The target is the Barstar (barnase inhibitor) domain-containing protein from Massilia violaceinigra, possibly one domain of it: MRNETLRIDLTYARSPLFVRQTVARAFGIPINQEFTWELLRDLICNLDASALPKEIVFSGWSNMEITIREEAERLSGFLQVLQKRHPDIKVSIIILD
The binder is a 94-residue minibinder, and the first incumbent is this starting design: SEVVELIEEILELLKRKHPDIYERVRPILERIARRASGDNEEFAEALRQLRNIVKNSDDPDYVFDHVMWVLFFIAEELGLDKSPAVRVYDEYYQ

A model of the two together, with the target as the first chain:
């Protein structure tokens, strides 16, 4: 059964590995290795649409971005690949001022 | 169990290499060791990753962030109250 909304909290993400492991866990991938973005693309973007959420909502993105800007760019690239493969997935980034 | 053994090993490493972090996280890690099941491979893998980071990194903030990630992960999986871990995290960075 397809999940409607997947919520990913990045508020405490201060290291690149933390971001990757958080994403893996959110998509239900068992923590069984040190994930790379290449591996996550293979494991997540190749899933059937029925195994993917209709919407992904990020909170705490600006906290993560301030600390690890390059990793935020890599996460953005991952989301672009995901949305290219699955154009019906909506991605929302909650920004608090 | 491997989870308990890994936690004990990590605490010993933290006490030697990062005593300030050790003092901050010890009560929470000890509580988790009492509550974790012995056959949880995801916990074991997360703890093996943490052990490697504690061994190989001299950056205390990097080490602390990964200790806290593992604590948040395990607490969520066990349905435990995360408030003590959130407080430790906030106090470290304040």
């Amino acid at each position: 059964m397809r999940n409607e909304t997947l919520r990913i909290d990045l508020t405490y993400a201060r290291s690149p590995l933390f971001v990757r492991q958080t994403v893996a866990r959110a998509f239900g991938i068992p923590i069984n290795q040190e994930f790379t973005w290449e591996l996550l693309r293979d494991l997540i973007c190749n899933l059937d649409a029925s195994a993917l959420p209709k919407e992904i909502v990020f909170s705490g993105w600006s906290n993560m971005e301030i600390t690890i800007r390059e990793e935020a760019e890599r996460l953005s690239g991952f989301l672009q690949v995901l949305q290219k493969r699955h154009p019906d997935i909506k991605v929302s980034i909650i920004i608090l001022d | 169990s491997e989870v308990v053994e890994l936690i004990e090993e990590i605490l010993e490493l933290l006490k030697r290499k990062h005593p300030d972090i050790y003092e901050r996280v010890r009560p929470i890690l000890e509580r988790i060791a009492r509550r974790a099941s012995g056959d949880n491979e995801e916990f074991a893998e997360a703890l093996r990753q943490l052990r490697n980071i504690v061994k190989n990194s001299d950056d205390p903030d990097y080490v602390f962030d990964h200790v806290m990630w593992v604590l948040f992960f395990i607490a969520e999986e066990l349905g435990l109250d995360k408030s003590p871990a959130v407080r430790v995290y906030d106090e470290y960075y304040q």
Every structure and every binding effect described here is computed; none has been measured.

## Mutant 1: Tyr93Trp

Tyr93 sits on the binder's helix 5, where its ring rests against the target's Arg14, a loop residue. The swap replaces one aromatic side chain with a larger one.

The mutant is predicted to bind about as well as the incumbent, which stays in place. Trp93 keeps the contact with Arg14 and adds no other. A likely reading is that one flat ring does much the same job as another here, so extra size brings little.

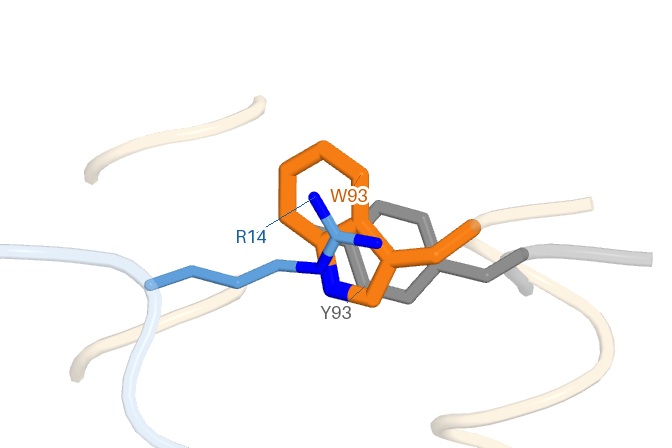
Close-up of Tyr93Trp beside the target's Arg14, with the old side chain in gray, the new one in orange and the target's residue in blue. Throughout, dashed lines are the polar contacts of just the one model drawn; the text goes by what most predictions agree on, which may be fewer bonds.

## Mutant 2: Trp69Asp

Trp69 lies on the binder's helix 4. It touches the target's Phe18, Gln21 and Ile31 and hydrogen-bonds to Thr22. The swap puts a small, negatively charged side chain in place of a large aromatic one.

This mutant is predicted to bind far worse, and the incumbent stays. The model no longer finds a dependable placement for the complex, so there are no new contacts to read. The probable cause is that a charged side chain cannot replace the nonpolar surface that Trp69 offers to Phe18 and Ile31.

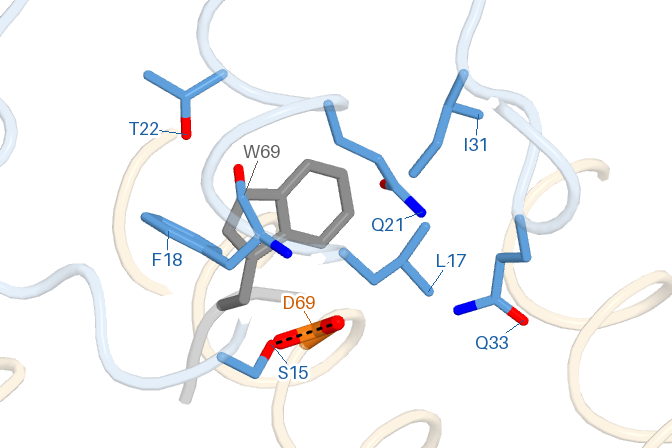
Close-up of Trp69Asp, with the target's Phe18, Gln21, Thr22 and Ile31 among the residues drawn.

## Mutant 3: Glu42Tyr with Tyr89Trp

Two swaps come together. Glu42, on the binder's helix 3, lies against the target's Pro30 and hydrogen-bonds to the backbone of Ile31. Tyr89, on helix 5, touches the target's Tyr12 and Arg14.

The pair is predicted to bind worse, so neither swap is kept. No trustworthy pose emerges, and therefore no contacts show what went wrong. Glu42Tyr removes a charge and Tyr89Trp enlarges a ring; either could be responsible, and this mutant cannot separate them.

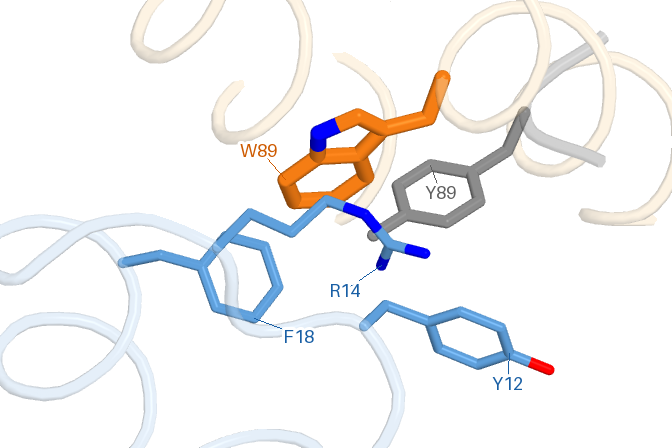
Close-up of Tyr89Trp, with the target's Tyr12, Arg14 and Phe18.

## Mutant 4: Asp90Glu

Asp90 is on the binder's helix 5 and has no steady contact with the target. The swap keeps the negative charge and lengthens the side chain slightly.

Predicted binding is essentially unchanged, and the incumbent remains. Glu90 finds no steady partner on the target either. That fits the outcome: a conservative swap at a position that does not engage the target has little to alter.

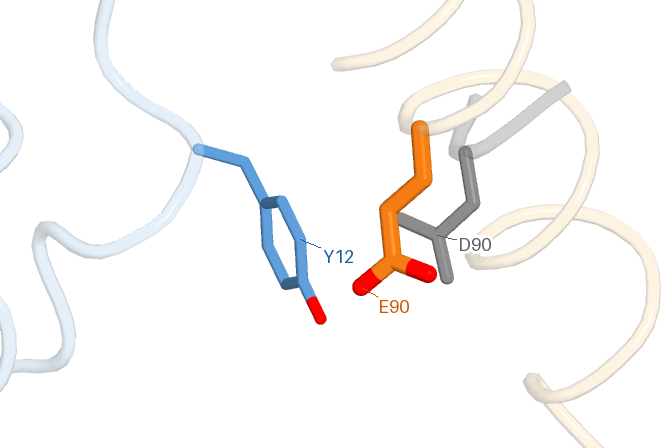
Close-up of Asp90Glu, with the target's Tyr12.

## Mutant 5: Tyr93Asp

This swap returns to position 93 on the binder's helix 5, where the incumbent's Tyr93 still rests against the target's Arg14. Now the aromatic ring gives way to a short acid.

Again the prediction is roughly level, and the incumbent is retained. Asp93 forms a salt bridge with Arg14, exchanging ring contact for charge pairing. Since Trp93 also came out about even, Arg14 seems to accept either kind of partner, with neither offering a clear advantage.

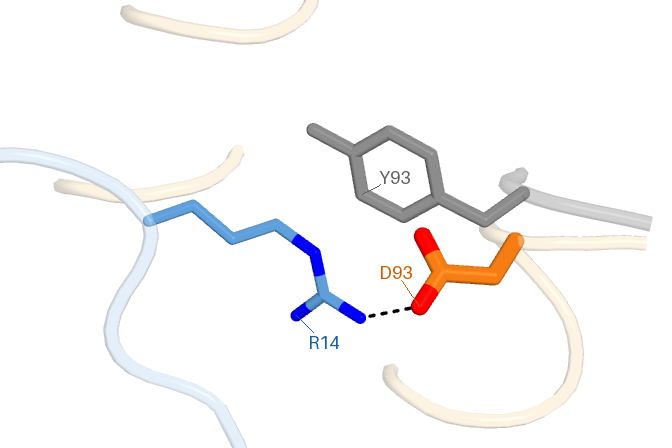
Close-up of Tyr93Asp beside the target's Arg14.

## Mutant 6: Glu45Ile with Gln49Tyr

Both swaps are on the binder's helix 3, facing a target loop. Glu45 touches the target's Ile31 and Asn32. Gln49 hydrogen-bonds to Gln21 and to the backbone of Gln33, and lies against Glu34.

The double mutant is predicted to bind better and becomes the incumbent, carrying both swaps forward. Ile45 now contacts Asn32 only. Tyr49 spreads over the target's Ile31, Asn32, Gln33 and Glu34 and hydrogen-bonds to the backbone of Glu34. Elsewhere, the binder's Tyr62 reaches Glu34 and its Tyr89 hydrogen-bonds to Ser15. Tyr49's broad, partly polar ring probably suits this mixed loop, but the two swaps were not tested apart.

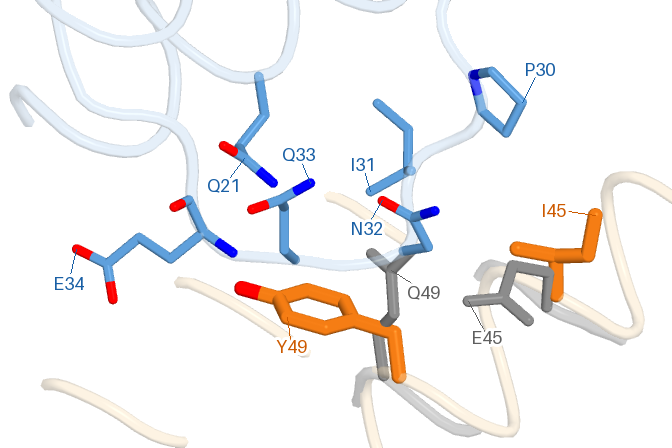
Close-up of Glu45Ile and Gln49Tyr, with the old binder laid onto the new pose and the target's Gln21, Ile31, Asn32, Gln33 and Glu34 among the residues drawn.

## Mutant 7: Tyr49Thr with Trp69Leu

Tyr49 brings the loop contacts just described. Trp69, on the binder's helix 4, now touches the target's Phe18, Gln21, Arg25 and Ile31 and hydrogen-bonds to Thr22. Both aromatic residues are swapped for smaller ones.

The result is a predicted loss, and the incumbent holds. Thr49 keeps only Ile31, including a hydrogen bond to its backbone, while Leu69 keeps Phe18 and Gln21. The binder's Ile53 gains contact with Glu34, but Tyr62 loses it. Reduced side-chain surface is a reasonable explanation, though the shares of the two swaps are unknown.

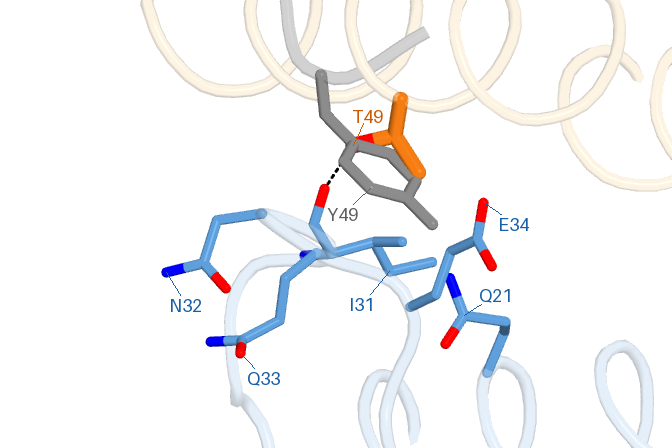
Close-up of Tyr49Thr, with the target's Gln21, Ile31, Asn32, Gln33 and Glu34.

## Mutant 8: Tyr49Ala with Phe73Leu

Tyr49 is again the incumbent's broad loop contact. Phe73, on the binder's helix 4, rests against the target's Arg25. This mutant shortens the first side chain drastically and replaces the second ring with a branched aliphatic group.

It is predicted to bind worse, and neither swap is adopted. Ala49 touches only Asn32, whereas Leu73 still reaches Arg25. The binder's Glu42 gains a salt bridge with Arg25, and Asp65 a hydrogen bond to Ser15, yet these do not rescue the prediction. The contact lost at position 49 is the likelier cause, without being isolated.

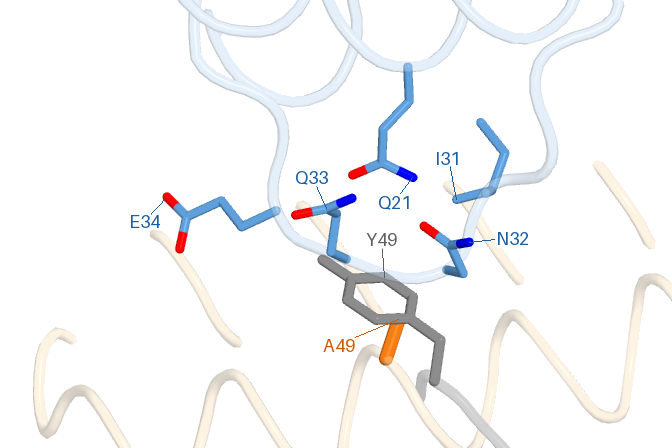
Close-up of Tyr49Ala, with the target's Gln21, Ile31, Asn32, Gln33 and Glu34.

## Mutant 9: Tyr49Glu

Here position 49 changes alone. The incumbent's Tyr49 covers the target's Ile31 to Glu34 and hydrogen-bonds to the backbone of Glu34; the swap introduces a flexible acid.

A large predicted loss follows, and Tyr49 stays. The model cannot place this complex reliably, so no replacement contacts can be described. One plausible factor is charge: Glu49 would bring a negative side chain towards the target's own acidic Glu34, while giving up the aromatic ring.

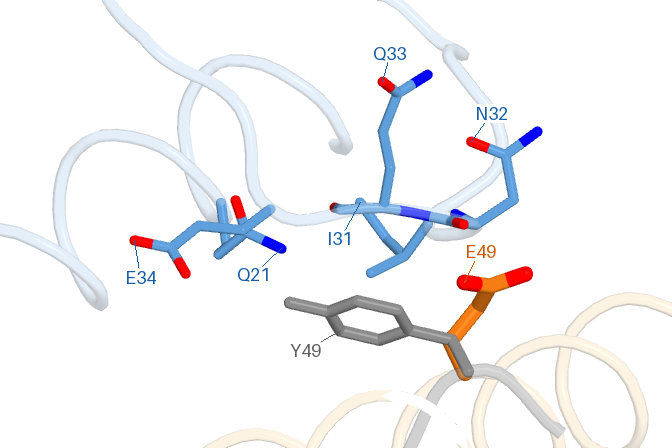
Close-up of Tyr49Glu, with the mutant laid onto the earlier design's pose and the target's Gln21, Ile31, Asn32, Gln33 and Glu34.

## Mutant 10: Asp65Tyr

Asp65 is on the binder's helix 4, making only light contact with the target's Ser15 and Leu17. The swap replaces this small acid with a bulky aromatic residue.

The mutant is predicted to bind far worse, leaving the incumbent unchanged. No dependable pose is found. A likely difficulty is size: a small side chain may fit where a large ring would disturb its surroundings. The loss of negative charge could also matter.

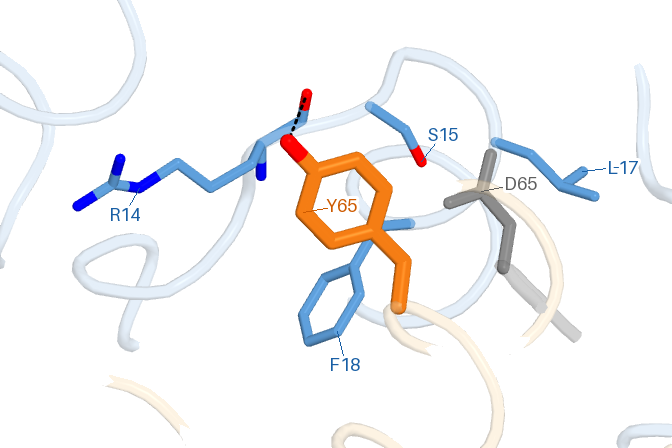
Close-up of Asp65Tyr, with the target's Arg14, Ser15, Leu17 and Phe18.

## Mutant 11: His66Arg with Tyr89Arg

His66, on the binder's helix 4, lies against the target's Leu17. Tyr89, on helix 5, touches Arg14 and Phe18 and hydrogen-bonds to Ser15. Both become long, positively charged side chains.

The pair is predicted to bind far worse, and the incumbent stands. Neither arginine can be placed with confidence. Repulsion between Arg89 and the target's Arg14 is a sensible suspect, but His66Arg may contribute just as much.

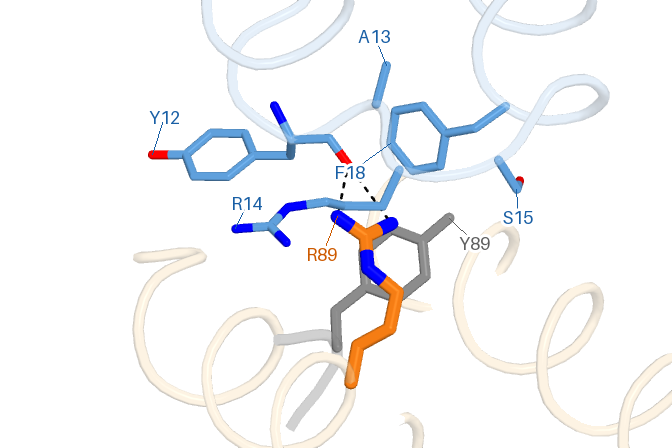
Close-up of Tyr89Arg, with the target's Tyr12, Ala13, Arg14, Ser15 and Phe18.

## Mutant 12: Trp69Phe

Trp69 still touches the target's Phe18, Gln21, Arg25 and Ile31 and hydrogen-bonds to Thr22. This single swap keeps an aromatic ring but makes it smaller and removes its polar group.

The mutant is predicted to bind better and replaces the incumbent, so Phe69 is carried forward. Phe69 touches all five of those target residues, although the hydrogen bond is gone. Nearby, the binder's Ala46 meets Ile31 and Asp65 hydrogen-bonds to Ser15, while Tyr49 loses its side-chain contact with Glu34. Apparently a compact nonpolar ring matters more here than the hydrogen bond.

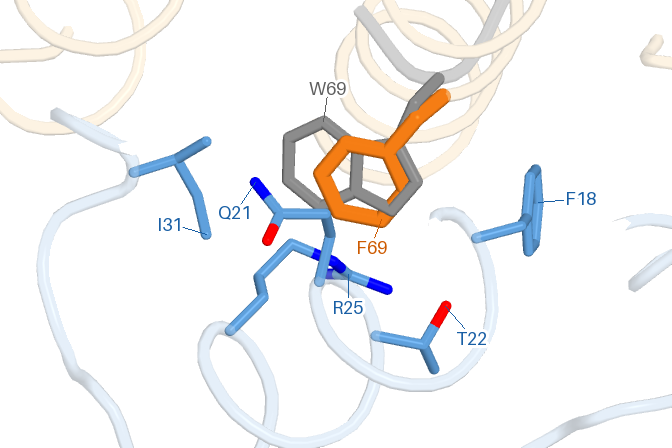
Close-up of Trp69Phe, with the target's Phe18, Gln21, Thr22, Arg25 and Ile31.

## Mutant 13: Asp65Tyr

The swap at position 65 is tried again, now beside Phe69. In this incumbent, Asp65 hydrogen-bonds to the target's Ser15 and lies against Leu17.

The outcome is once more a large predicted loss, and Asp65 remains. This time the contacts can be read: Tyr65 touches Leu17 and Phe18 and hydrogen-bonds to the backbone of both. Meanwhile Ala46 loses Ile31, Tyr49 loses its hydrogen bond to Glu34's backbone, and His66 loses Leu17. The new side chain's bulk probably disrupts its neighbours, so local gains do not make up for wider losses.

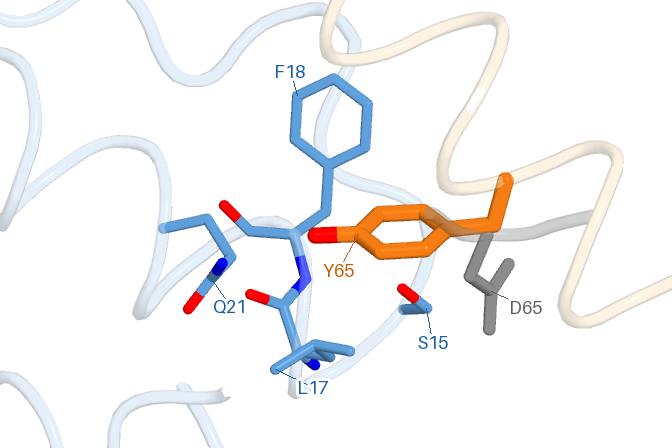
Close-up of Asp65Tyr in the Phe69 background, with the target's Ser15, Leu17, Phe18 and Gln21.

## Mutant 14: Ala46Leu with Val86Phe

Ala46, on the binder's helix 3, touches the target's Ile31. Val86, on helix 5, touches Tyr12. Both swaps enlarge nonpolar side chains.

Predicted binding is about equal, so the incumbent is kept. Leu46 still meets only Ile31, while Phe86 reaches Arg14 as well as Tyr12. Against that, Ile45 loses Pro30 and Asp65 loses its hydrogen bond to Ser15. Gains and losses may offset each other, but the pair hides any separate effects.

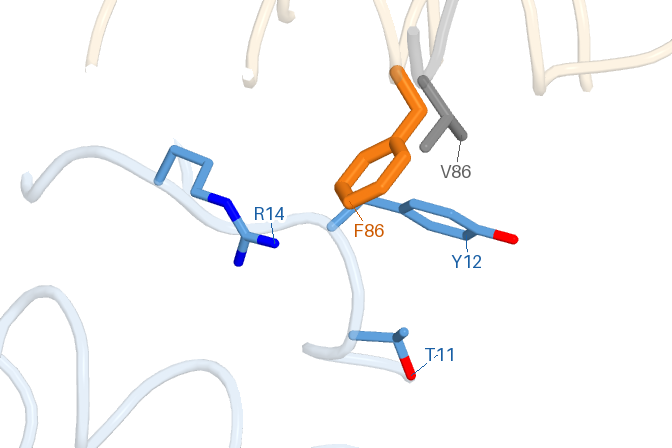
Close-up of Val86Phe, with the target's Thr11, Tyr12 and Arg14.

## Mutant 15: Ala46Phe

Position 46 now changes alone. The incumbent's Ala46 makes its small contact with the target's Ile31, and the swap adds an aromatic ring.

A predicted gain makes this mutant the incumbent, with Phe46 carried forward. Phe46 touches Arg25 as well as Ile31. The binder's Glu42 forms a salt bridge with Arg25, Phe69 reaches Leu17 and Phe73 reaches Gln21. Some contacts disappear: Ile45 with Pro30, Tyr49 with Ile31, and Asp65's hydrogen bond to Ser15. The ring's larger nonpolar surface is the likely benefit.

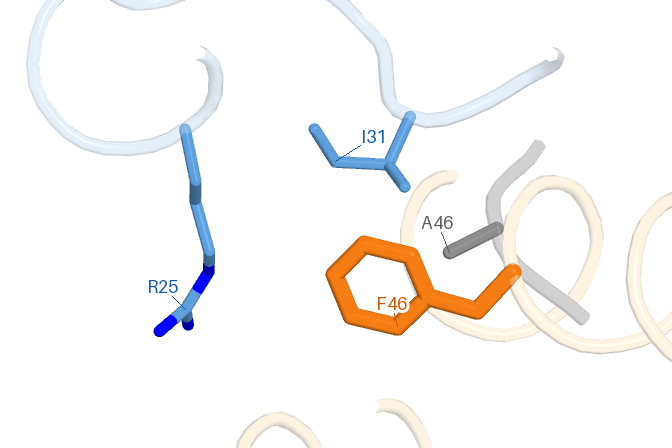
Close-up of Ala46Phe, with the target's Arg25 and Ile31.

## Mutant 16: Tyr49Phe with Phe73Met

Tyr49 touches the target's Asn32, Gln33 and Glu34 and hydrogen-bonds to the backbone of Glu34. Phe73 contacts Gln21, Thr22 and Arg25. The first swap removes only a hydroxyl; the second trades a ring for a flexible, nonpolar chain.

This mutant is predicted to bind worse, and the incumbent stays. Phe49 keeps the three side-chain contacts but loses the hydrogen bond. Met73 keeps only Arg25, and the binder's Glu76 loses its salt bridge with that residue. The missing hydroxyl may matter, but the combined swaps leave this unsettled.

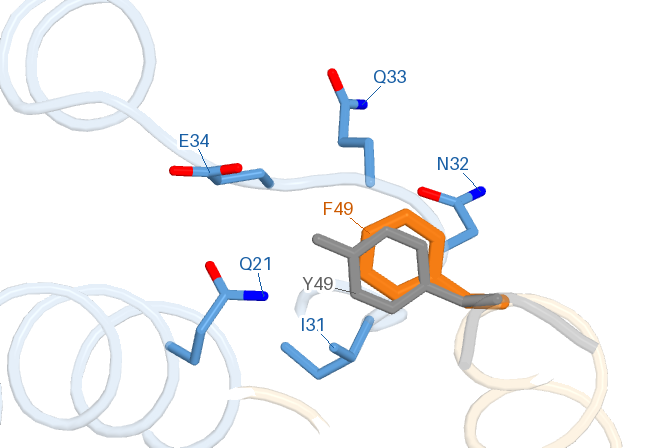
Close-up of Tyr49Phe, with the target's Gln21, Ile31, Asn32, Gln33 and Glu34.

## Mutant 17: Phe73Met with Tyr89Ser

Phe73 again starts with contacts to the target's Gln21, Thr22 and Arg25. Tyr89 touches Arg14 and Phe18 and hydrogen-bonds to Ser15. Met73 returns, this time with a small polar residue at position 89 and Tyr49 left intact.

The pair is predicted to bind better and becomes the incumbent, with both swaps retained. Met73 keeps Arg25, while Ser89 has only a marginal contact with Arg14. Tyr49 regains Ile31, Asp65 reaches Leu17 and Phe69 exchanges Leu17 for Thr22; Glu76's salt bridge with Arg25 is lost. These contacts do not clearly explain the gain, nor do they show which swap provides it.

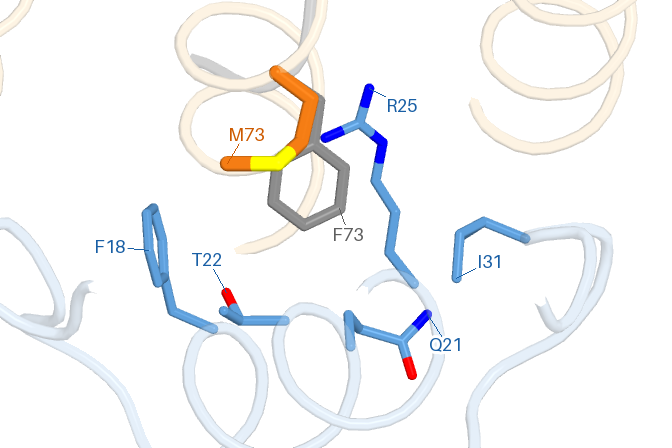
Close-up of Phe73Met, with the target's Phe18, Gln21, Thr22, Arg25 and Ile31.

## The overall best

The last mutant is the overall best, and it is predicted to bind far better than the starting design. It carries Glu45Ile, Ala46Phe, Gln49Tyr, Trp69Phe, Phe73Met and Tyr89Ser: SEVVELIEEILELLKRKHPDIYERVRPILERIARRASGDNEEFAIFLRYLRNIVKNSDDPDYVFDHVMFVLFMIAEELGLDKSPAVRVSDEYYQ

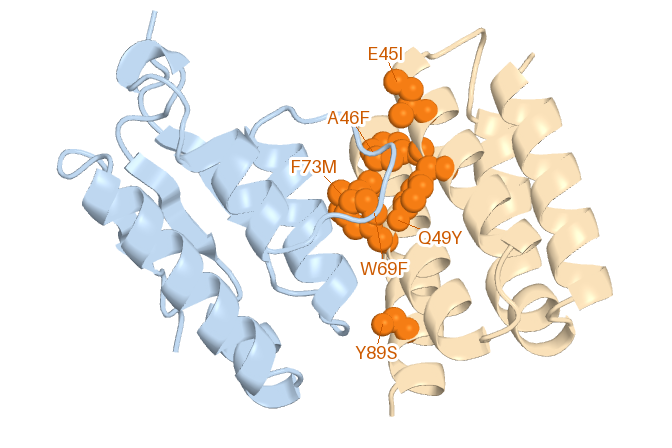
The whole final complex, with the target in pale blue, the binder in pale orange and the side chains that differ from the start as orange spheres.

## What this target wants from a binder

The predictions favor a nonpolar, aromatic centre on the binder's helices 3 and 4. At position 69, Phe is preferred to Trp and meets the target's Phe18, Gln21, Thr22 and Ile31; Asp is strongly disfavored. At position 46, Phe is favored for reaching Arg25 and Ile31.

Position 49 favors Tyr, which combines ring contact along the target's loop with a hydrogen bond to Glu34's backbone. Glu there is strongly disfavored. Thr, Ala and Phe appeared only in losing pairs, so the case against each is weaker. Ile45 came in with Tyr49, and its own value is unknown.

Position 65 favors the small, acidic Asp; Tyr failed in two backgrounds. Around the target's Arg25, acids are a sensible match: Glu42 and Glu77 both form salt bridges with it in the final design, though neither was tested alone.

Other positions are more permissive or less certain. Tyr, Trp and Asp are nearly interchangeable at 93, beside Arg14. Met73 and Ser89 are favored together, not proven separately. Arginine at 66 and 89 together is best avoided, as positive charge near Arg14 is a likely liability.

The broader lesson is to match aromatic surface to the centre and acids to the target's arginines, then check what each swap does to its neighbours. A new contact is not, by itself, a predicted gain.